Side-chain substitutions in a minibinder against a PKD domain-containing protein

The target was a PKD domain-containing protein from Flavobacteriaceae, and the sequence used may represent one domain of it. The site lay across several of its strands and the adjoining loops.

Target sequence: MKSFRILIGLMILLLHLQCSNDDGNTTPERSTPPIAEFNALATTIRAGTRVQFVNGSLNATSYLWSFPGGTPDSSTEVEPFIQYLNPGTYDVSLTAINSEGNNTQTRENFITVVDPN

The binder was an 80-residue minibinder with three helices.

Starting sequence: SFLVRQEVSNNMNFVARVVKRYKKLDAQTKSKKDKKKFMDRYMQLMKLVEKDVANVIGAVSDPEDLKGIYDLMDTVKAAQ

Structure prediction before any mutation:
């Protein structure tokens, strides 16, 4: 039951995409820069735990993450695990890269780290 | 259930951002091969979010919390 609504929403979206299919048959591919997008499996975590990041980027071939205050504080992995030892709030940045360029999304105070009880 | 609702909301807002960006990318893409590549990536992301949300919801036992969460997901999708 729970995933049924999500699947119905995906079906509706696919119908909209099919309506736009005819546009590019004979036109040379235009290169476009990538789109950087991310989330985390949890944005409020206890000090000393790790969080895994979700990569929602489009049209990218490589990545560079920045995690000021985290360990490691940078990564080129697609979906890294990052540990935060100290309570506070922390910025996260993702740069998505392809041959046409790069784009960076930065979210200030994205991770909140609290004391463990 | 505040943290559960917050996690669902974060995932739904993530979906909304990805949908908006995907629609723009698809509209700018002329090659059918590249349109399919981007659609396959988009579908992969939606399945990932569905799995993550299902895991969060699986910990909820209160029927009103469940209804509120499903209503939130429907509202976000309808706003596209």

All structures were computed, and every statement about binding rested on a prediction for the interface, with nothing measured. Each step was made from the best design so far and compared with it, and substitutions were carried forward only when the variant ranked higher.

Step 1. E50Y replaced a helix 2 glutamate that lay against target Leu7. The variant ranked worse than the starting design. Tyr50 kept that contact and also reached target Leu10. An aromatic ring would ordinarily suit two leucines, so the contacts did not explain the decline.

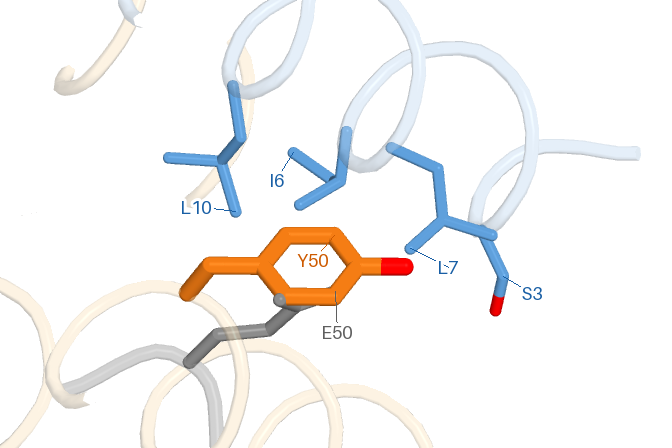
E50Y is shown with the old side chain in gray, the new one in orange, and target Ser3, Ile6, Leu7 and Leu10 in blue. In every panel, a dashed line is a polar contact in that particular model; the discussion ignores those that don't recur across predictions.

Step 2. R17T changed a helix 1 arginine that formed a salt bridge with target Glu37 and a hydrogen bond to the backbone of target Phe38, while sitting near the like charge of target Arg107. The substitution was predicted to impair binding severely. The binder could no longer be placed with confidence, probably because the short, neutral threonine could not pair with the glutamate as arginine had.

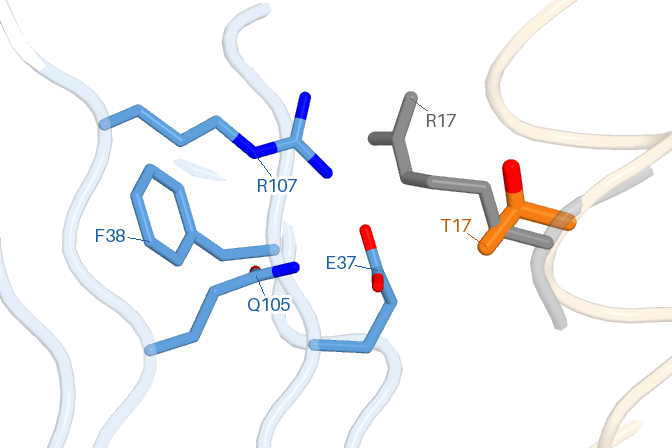
R17T is shown with target Glu37, Phe38, Gln105 and Arg107.

Step 3. M46W put tryptophan in place of a helix 2 methionine that touched target Leu10. This design ranked lower. Trp46 met target Leu7 instead, and the binder shifted, gaining helix 1 contacts with target Asn39 and Leu41 but losing helix 2 contacts with target Gly56 and Asn59. The bulky ring may have levered helix 2 away from that loop.

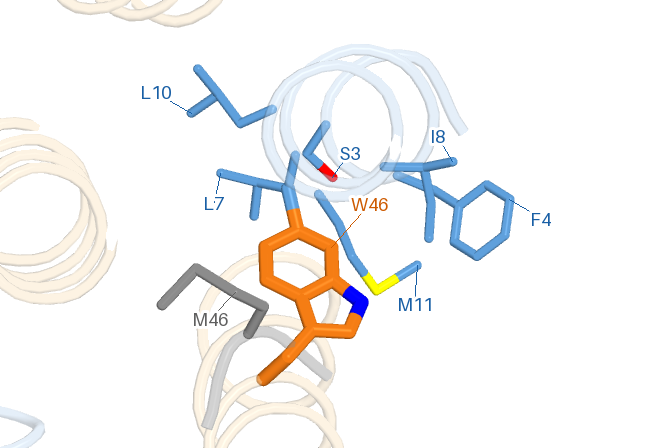
M46W is shown among target residues including Leu7, Ile8, Leu10 and Met11.

Step 4. R17S exchanged the binder arginine paired with target Glu37 for serine. The variant ranked far worse, and no reliable arrangement of the complex emerged. Serine, like threonine, offers a hydroxyl close to the backbone, which suggested that a small polar group could not stand in for arginine's reach and charge.

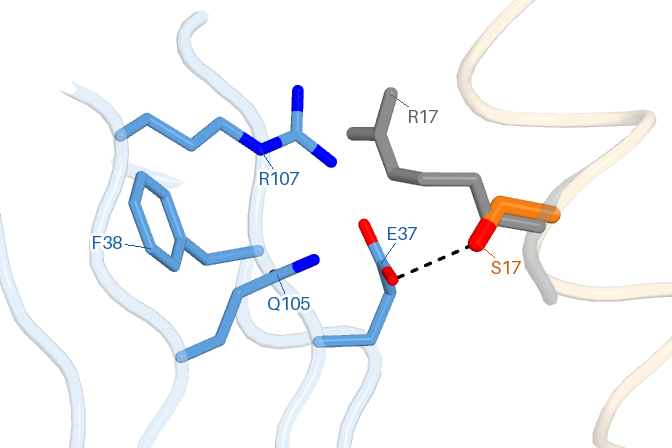
R17S appears beside target Glu37, Phe38, Gln105 and Arg107.

Step 5. I57M altered a helix 2 isoleucine that had no consistent contact with the target. The ranking was essentially unchanged, and Ile57 was retained. In a shifted pose, Met57 touched target Phe4, while binder Tyr42, Met46 and Val53 met target His16, Ile12 and Ile8, respectively. Extra packing on this largely hydrophobic N-terminal stretch apparently brought little net benefit.

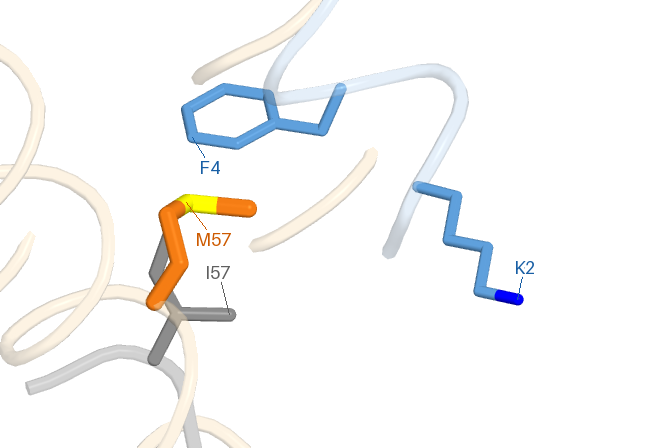
I57M is shown with target Lys2 and Phe4.

Step 6. S31G removed the side chain of a binder loop serine that rested against target Glu29. This was expected to hurt binding greatly. Gly31 only grazed target Asn25, and the binder moved. Its Arg41 gained a salt bridge with target Glu79 but lost a hydrogen bond to the backbone of target Ser57, and its Asp52 met target Leu41. Glycine may have loosened the turn that positions the first two helices.

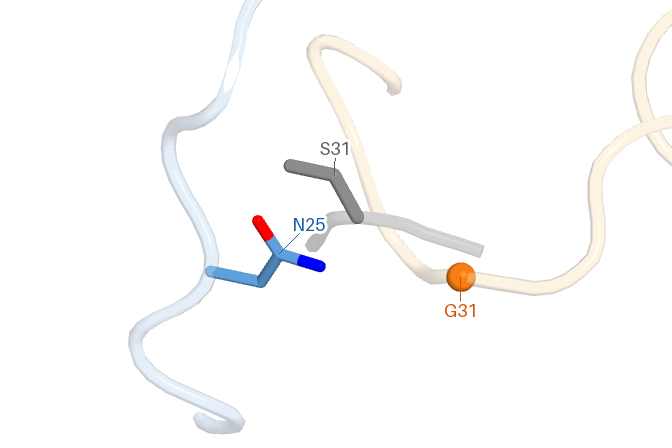
S31G is shown near target Asn25, with the old binder laid onto the new pose.

Step 7. R41K replaced the helix 2 arginine that donated hydrogen bonds to the backbone of target Asn55 and Ser57. The design ranked far lower and yielded no dependable pose. Because lysine preserved the positive charge, the likely requirement was arginine's broad guanidinium group, which is well shaped to bridge two backbone carbonyls.

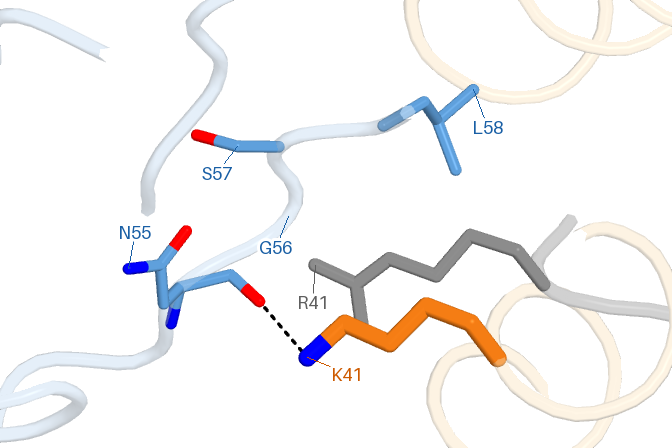
R41K is shown with target Asn55, Gly56, Ser57 and Leu58.

Step 8. Y70K substituted lysine for a helix 3 tyrosine that leaned on target Arg5. Predicted binding stayed about the same, and the substitution was not kept. The pose changed and Lys70 found no regular partner, implying that the tyrosine's contact had contributed little.

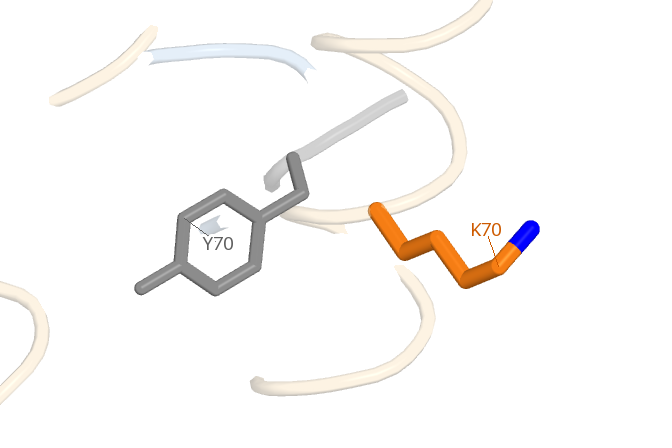
Y70K is shown with the old binder laid onto the new pose and no target residue near enough to draw.

Step 9. F14G, V18L and D52Y were made together. In helix 1, Phe14 had nestled among target Glu37, Phe38, Asn39, Val54 and Gly56, and Val18 had brushed target Glu37 and Gly56. In helix 2, Asp52 had only marginal contact with target Leu41. The combination ranked far worse, leaving the binder's position uncertain. Loss of the widely contacting ring was a plausible cause, although the three effects could not be separated.

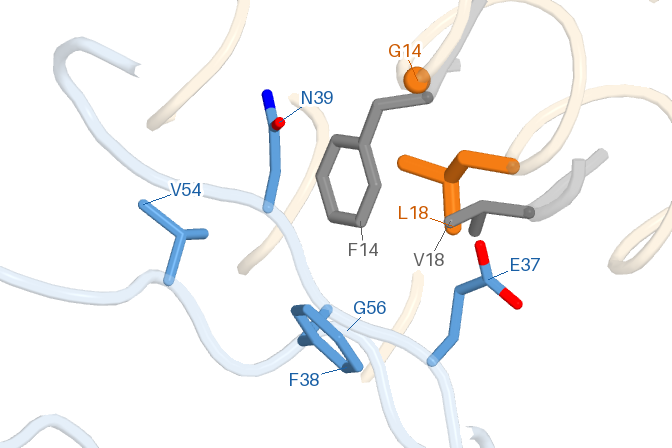
F14G and V18L are laid onto the earlier design's pose beside target Glu37, Phe38, Asn39, Val54 and Gly56.

Step 10. R41L placed leucine where the binder's arginine had bonded to the backbone of target Asn55 and Ser57. Binding was predicted to be strongly impaired, and no convincing pose was found. Leucine's side chain cannot donate hydrogen bonds, so this result and the lysine result both pointed to a need for arginine's particular bonding geometry.

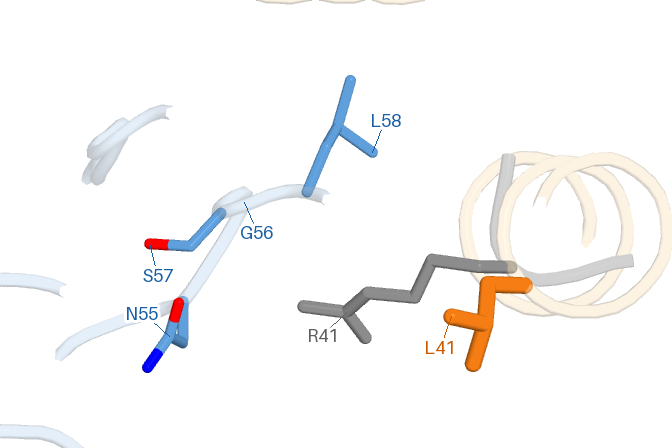
R41L is laid onto the earlier design's pose beside target Asn55, Gly56, Ser57 and Leu58.

Step 11. F14T changed only the binder phenylalanine that spanned target Glu37 to Asn39, Val54 and Gly56. The variant ranked far lower and could not be positioned reliably. Threonine was probably too small to cover this surface, where the absence of a side chain on target Gly56 leaves room for a flat ring.

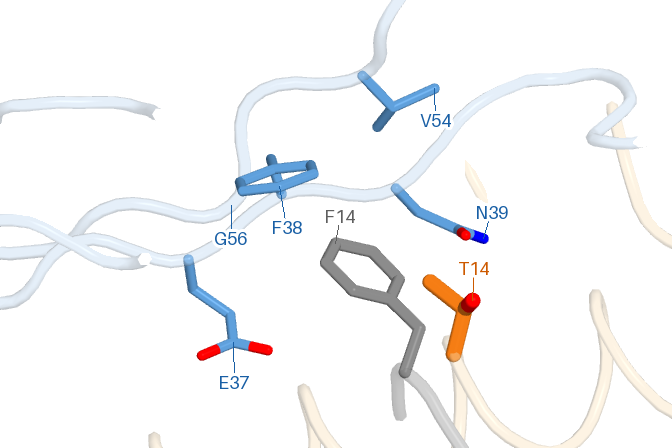
F14T is laid onto the earlier design's pose with target Glu37, Phe38, Asn39, Val54 and Gly56.

Step 12. R21N replaced a helix 1 arginine that lay on target Ile35 and formed a salt bridge with target Glu37. The variant ranked better and became the best design so far. Asn21 gave up the salt bridge but stayed against Ile35, while binder Leu25 gained contact with target Asn59 and binder Asp52 with target Leu41. With binder Arg17 already engaging the glutamate, a second arginine may have been dispensable, and a shorter, neutral residue may have let the helix settle more closely.

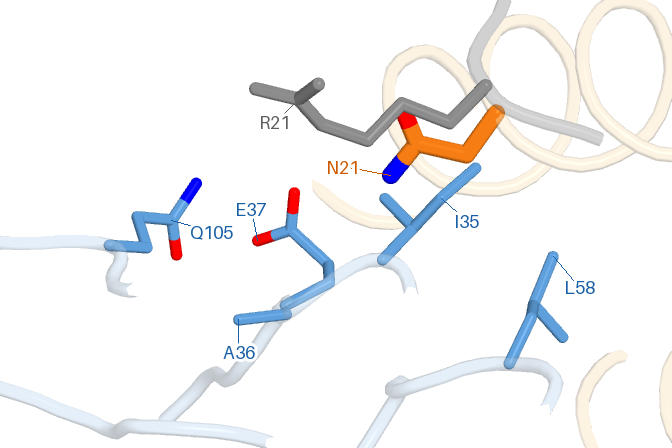
R21N is shown with target Ile35, Ala36, Glu37, Leu58 and Gln105.

Step 13. F14K, D26Y and K32R were applied to the design carrying Asn21. Binder Phe14 had covered the patch around target Phe38 and Val54, whereas Asp26 in helix 1 and Lys32 in helix 2 had no persistent target contacts. Together the changes were expected to hurt substantially, and the model gave no trustworthy placement. A charge in place of the ring was the likeliest cause, in keeping with F14T, but it was not tested alone.

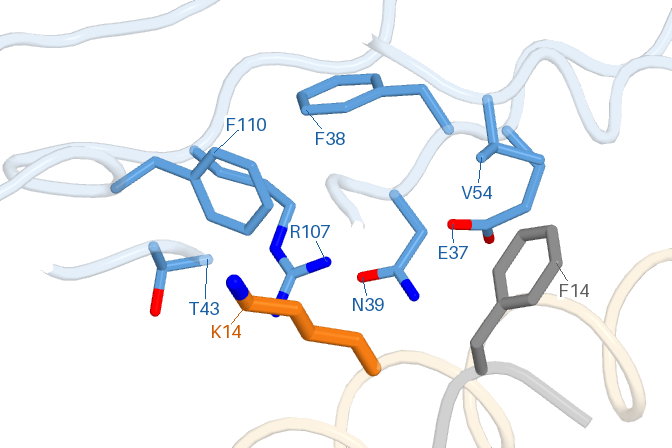
F14K is laid onto the earlier design's pose among target residues including Glu37, Phe38, Asn39 and Val54.

Step 14. F38L exchanged the binder's own Phe38, a helix 2 residue touching target Asn59, for leucine. It was predicted to improve binding and was carried forward with R21N. Leu38 met target Leu58 as the binder shifted. Binder Glu7 gained hydrogen bonds to the side chain and backbone of target Thr43, and binder Asn11 gained one to target Asn39, although binder Arg17 lost its bond to the target backbone. The leucine pairing probably offered a better hydrophobic fit, and the repositioning of helix 1 may also have contributed.

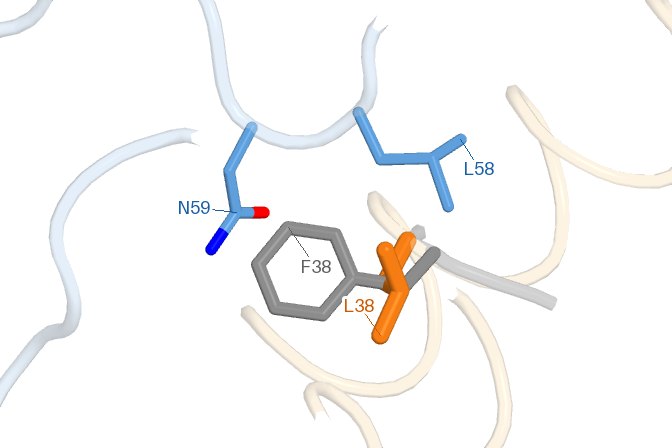
F38L is shown with target Leu58 and Asn59.

Step 15. F14N, R17K and L38V altered, respectively, the ring lying against target Phe38 and Val54, the arginine paired with target Glu37, and the leucine touching target Leu58. The design ranked far worse and had no well-defined pose. Each substitution shortened a contacting side chain, so none could be singled out, and whether lysine alone could serve at binder position 17 remained open.

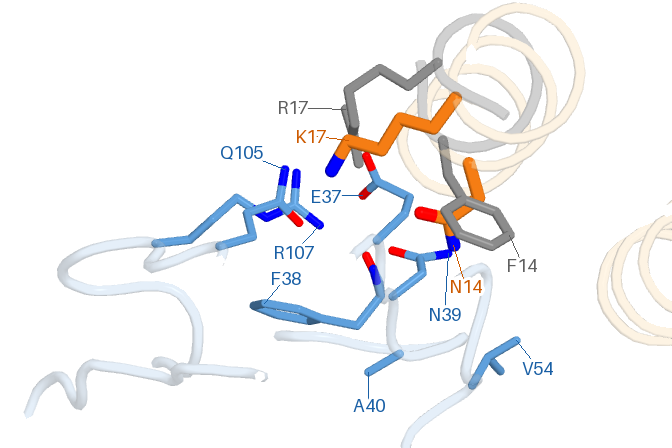
F14N and R17K are laid onto the earlier design's pose near target residues including Glu37, Phe38, Val54 and Arg107.

Step 16. Y22G removed a helix 1 tyrosine that, in the best design so far, only skimmed target Leu58. The ranking fell far lower. Gly22 made faint contact with target Leu17 and Leu58 in an altered pose. Binder Met39 and Tyr42 met target Leu17 and binder Arg17 regained its backbone hydrogen bond, but binder Glu7 lost its hold on target Ala42 and Thr43. Tyrosine's light contact hardly accounted for so large an effect, and glycine may instead have destabilized the helix or its packing within the binder.

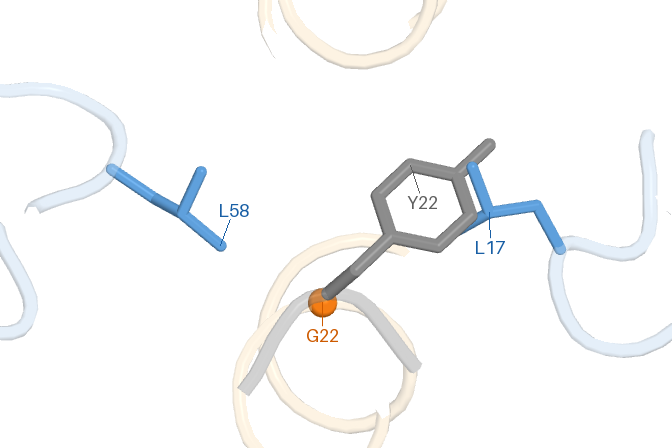
Y22G is shown with target Leu17 and Leu58, with the old binder laid onto the new pose.

Step 17. L45I, L48R and I69L were introduced together. In helix 2, Leu45 had rested on target Gly56 and Leu48 had scarcely reached target Glu79, while Ile69 in helix 3 had no stable target contact. The variant ranked higher, and all three substitutions were kept. Arg48 formed a salt bridge with target Glu79, hydrogen-bonded to target Gln52 and lay along target Val54. Ile45 remained on target Gly56, and Leu69 still lacked a steady partner. As the pose adjusted, binder Gln6, Asn10 and Arg41 gained hydrogen bonds to target Thr44, Thr43 and Asn55, respectively. Binder Asn10 lost its bonds to target Asn39 and Ala40, and binder Glu7 lost its bond to the target Thr43 side chain. Arginine plausibly suited the acidic, polar surroundings better than leucine, but no variant isolated its contribution.

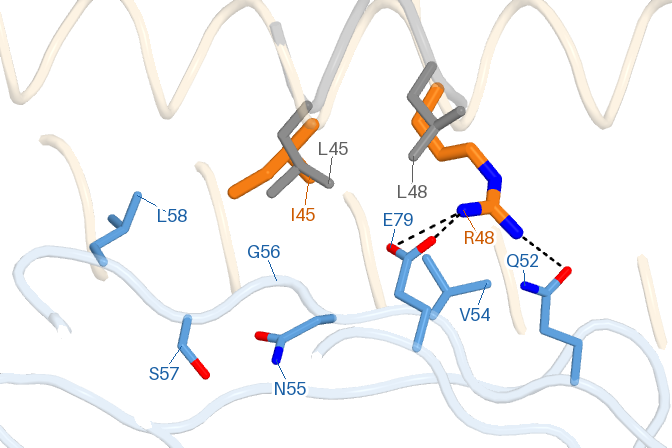
L48R and L45I are shown with target residues including Gln52, Val54, Gly56 and Glu79.

The best design overall came from step 17 and carried R21N, F38L, L45I, L48R and I69L. It ranked far better than the start, and its interface was predicted with confidence.

Final sequence: SFLVRQEVSNNMNFVARVVKNYKKLDAQTKSKKDKKKLMDRYMQIMKRVEKDVANVIGAVSDPEDLKGLYDLMDTVKAAQ

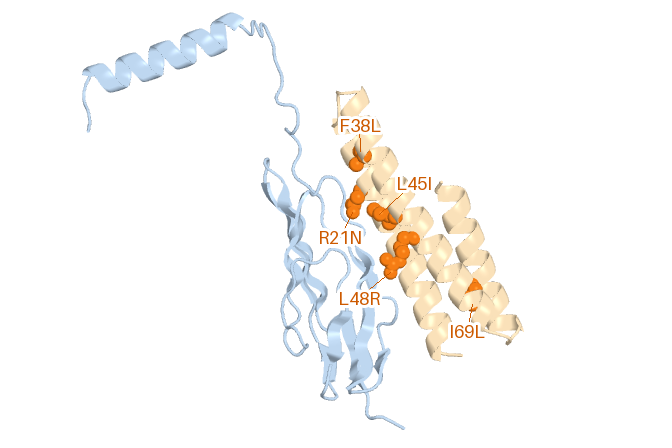
The final complex is shown with the target in pale blue, the binder in pale orange and the side chains that differ from the start as orange spheres.

The predictions favored an interface carried by helices 1 and 2 and anchored at three binder positions. These were an aromatic ring at 14 against target Phe38, Val54 and Gly56, an arginine at 17 paired with target Glu37, and an arginine at 41 bonded to the backbone of target Asn55 and Ser57. Every variant that altered one of them ranked far worse, even when lysine preserved the charge at 41.

Around these anchors, the predictions preferred a compact, neutral asparagine at 21 beside target Ile35 and a leucine at 38 against target Leu58. As part of a combined change, they also favored arginine at 48 near target Gln52 and Glu79, with an aliphatic residue kept at 45. Polar side chains at 6, 10 and 11 supplied further modelled hydrogen bonds, though these positions were never varied. The predictions argued against glycine at 22 or 31, tryptophan at 46 and tyrosine at 50, and they gave no reward for added packing on the target's hydrophobic N-terminal stretch.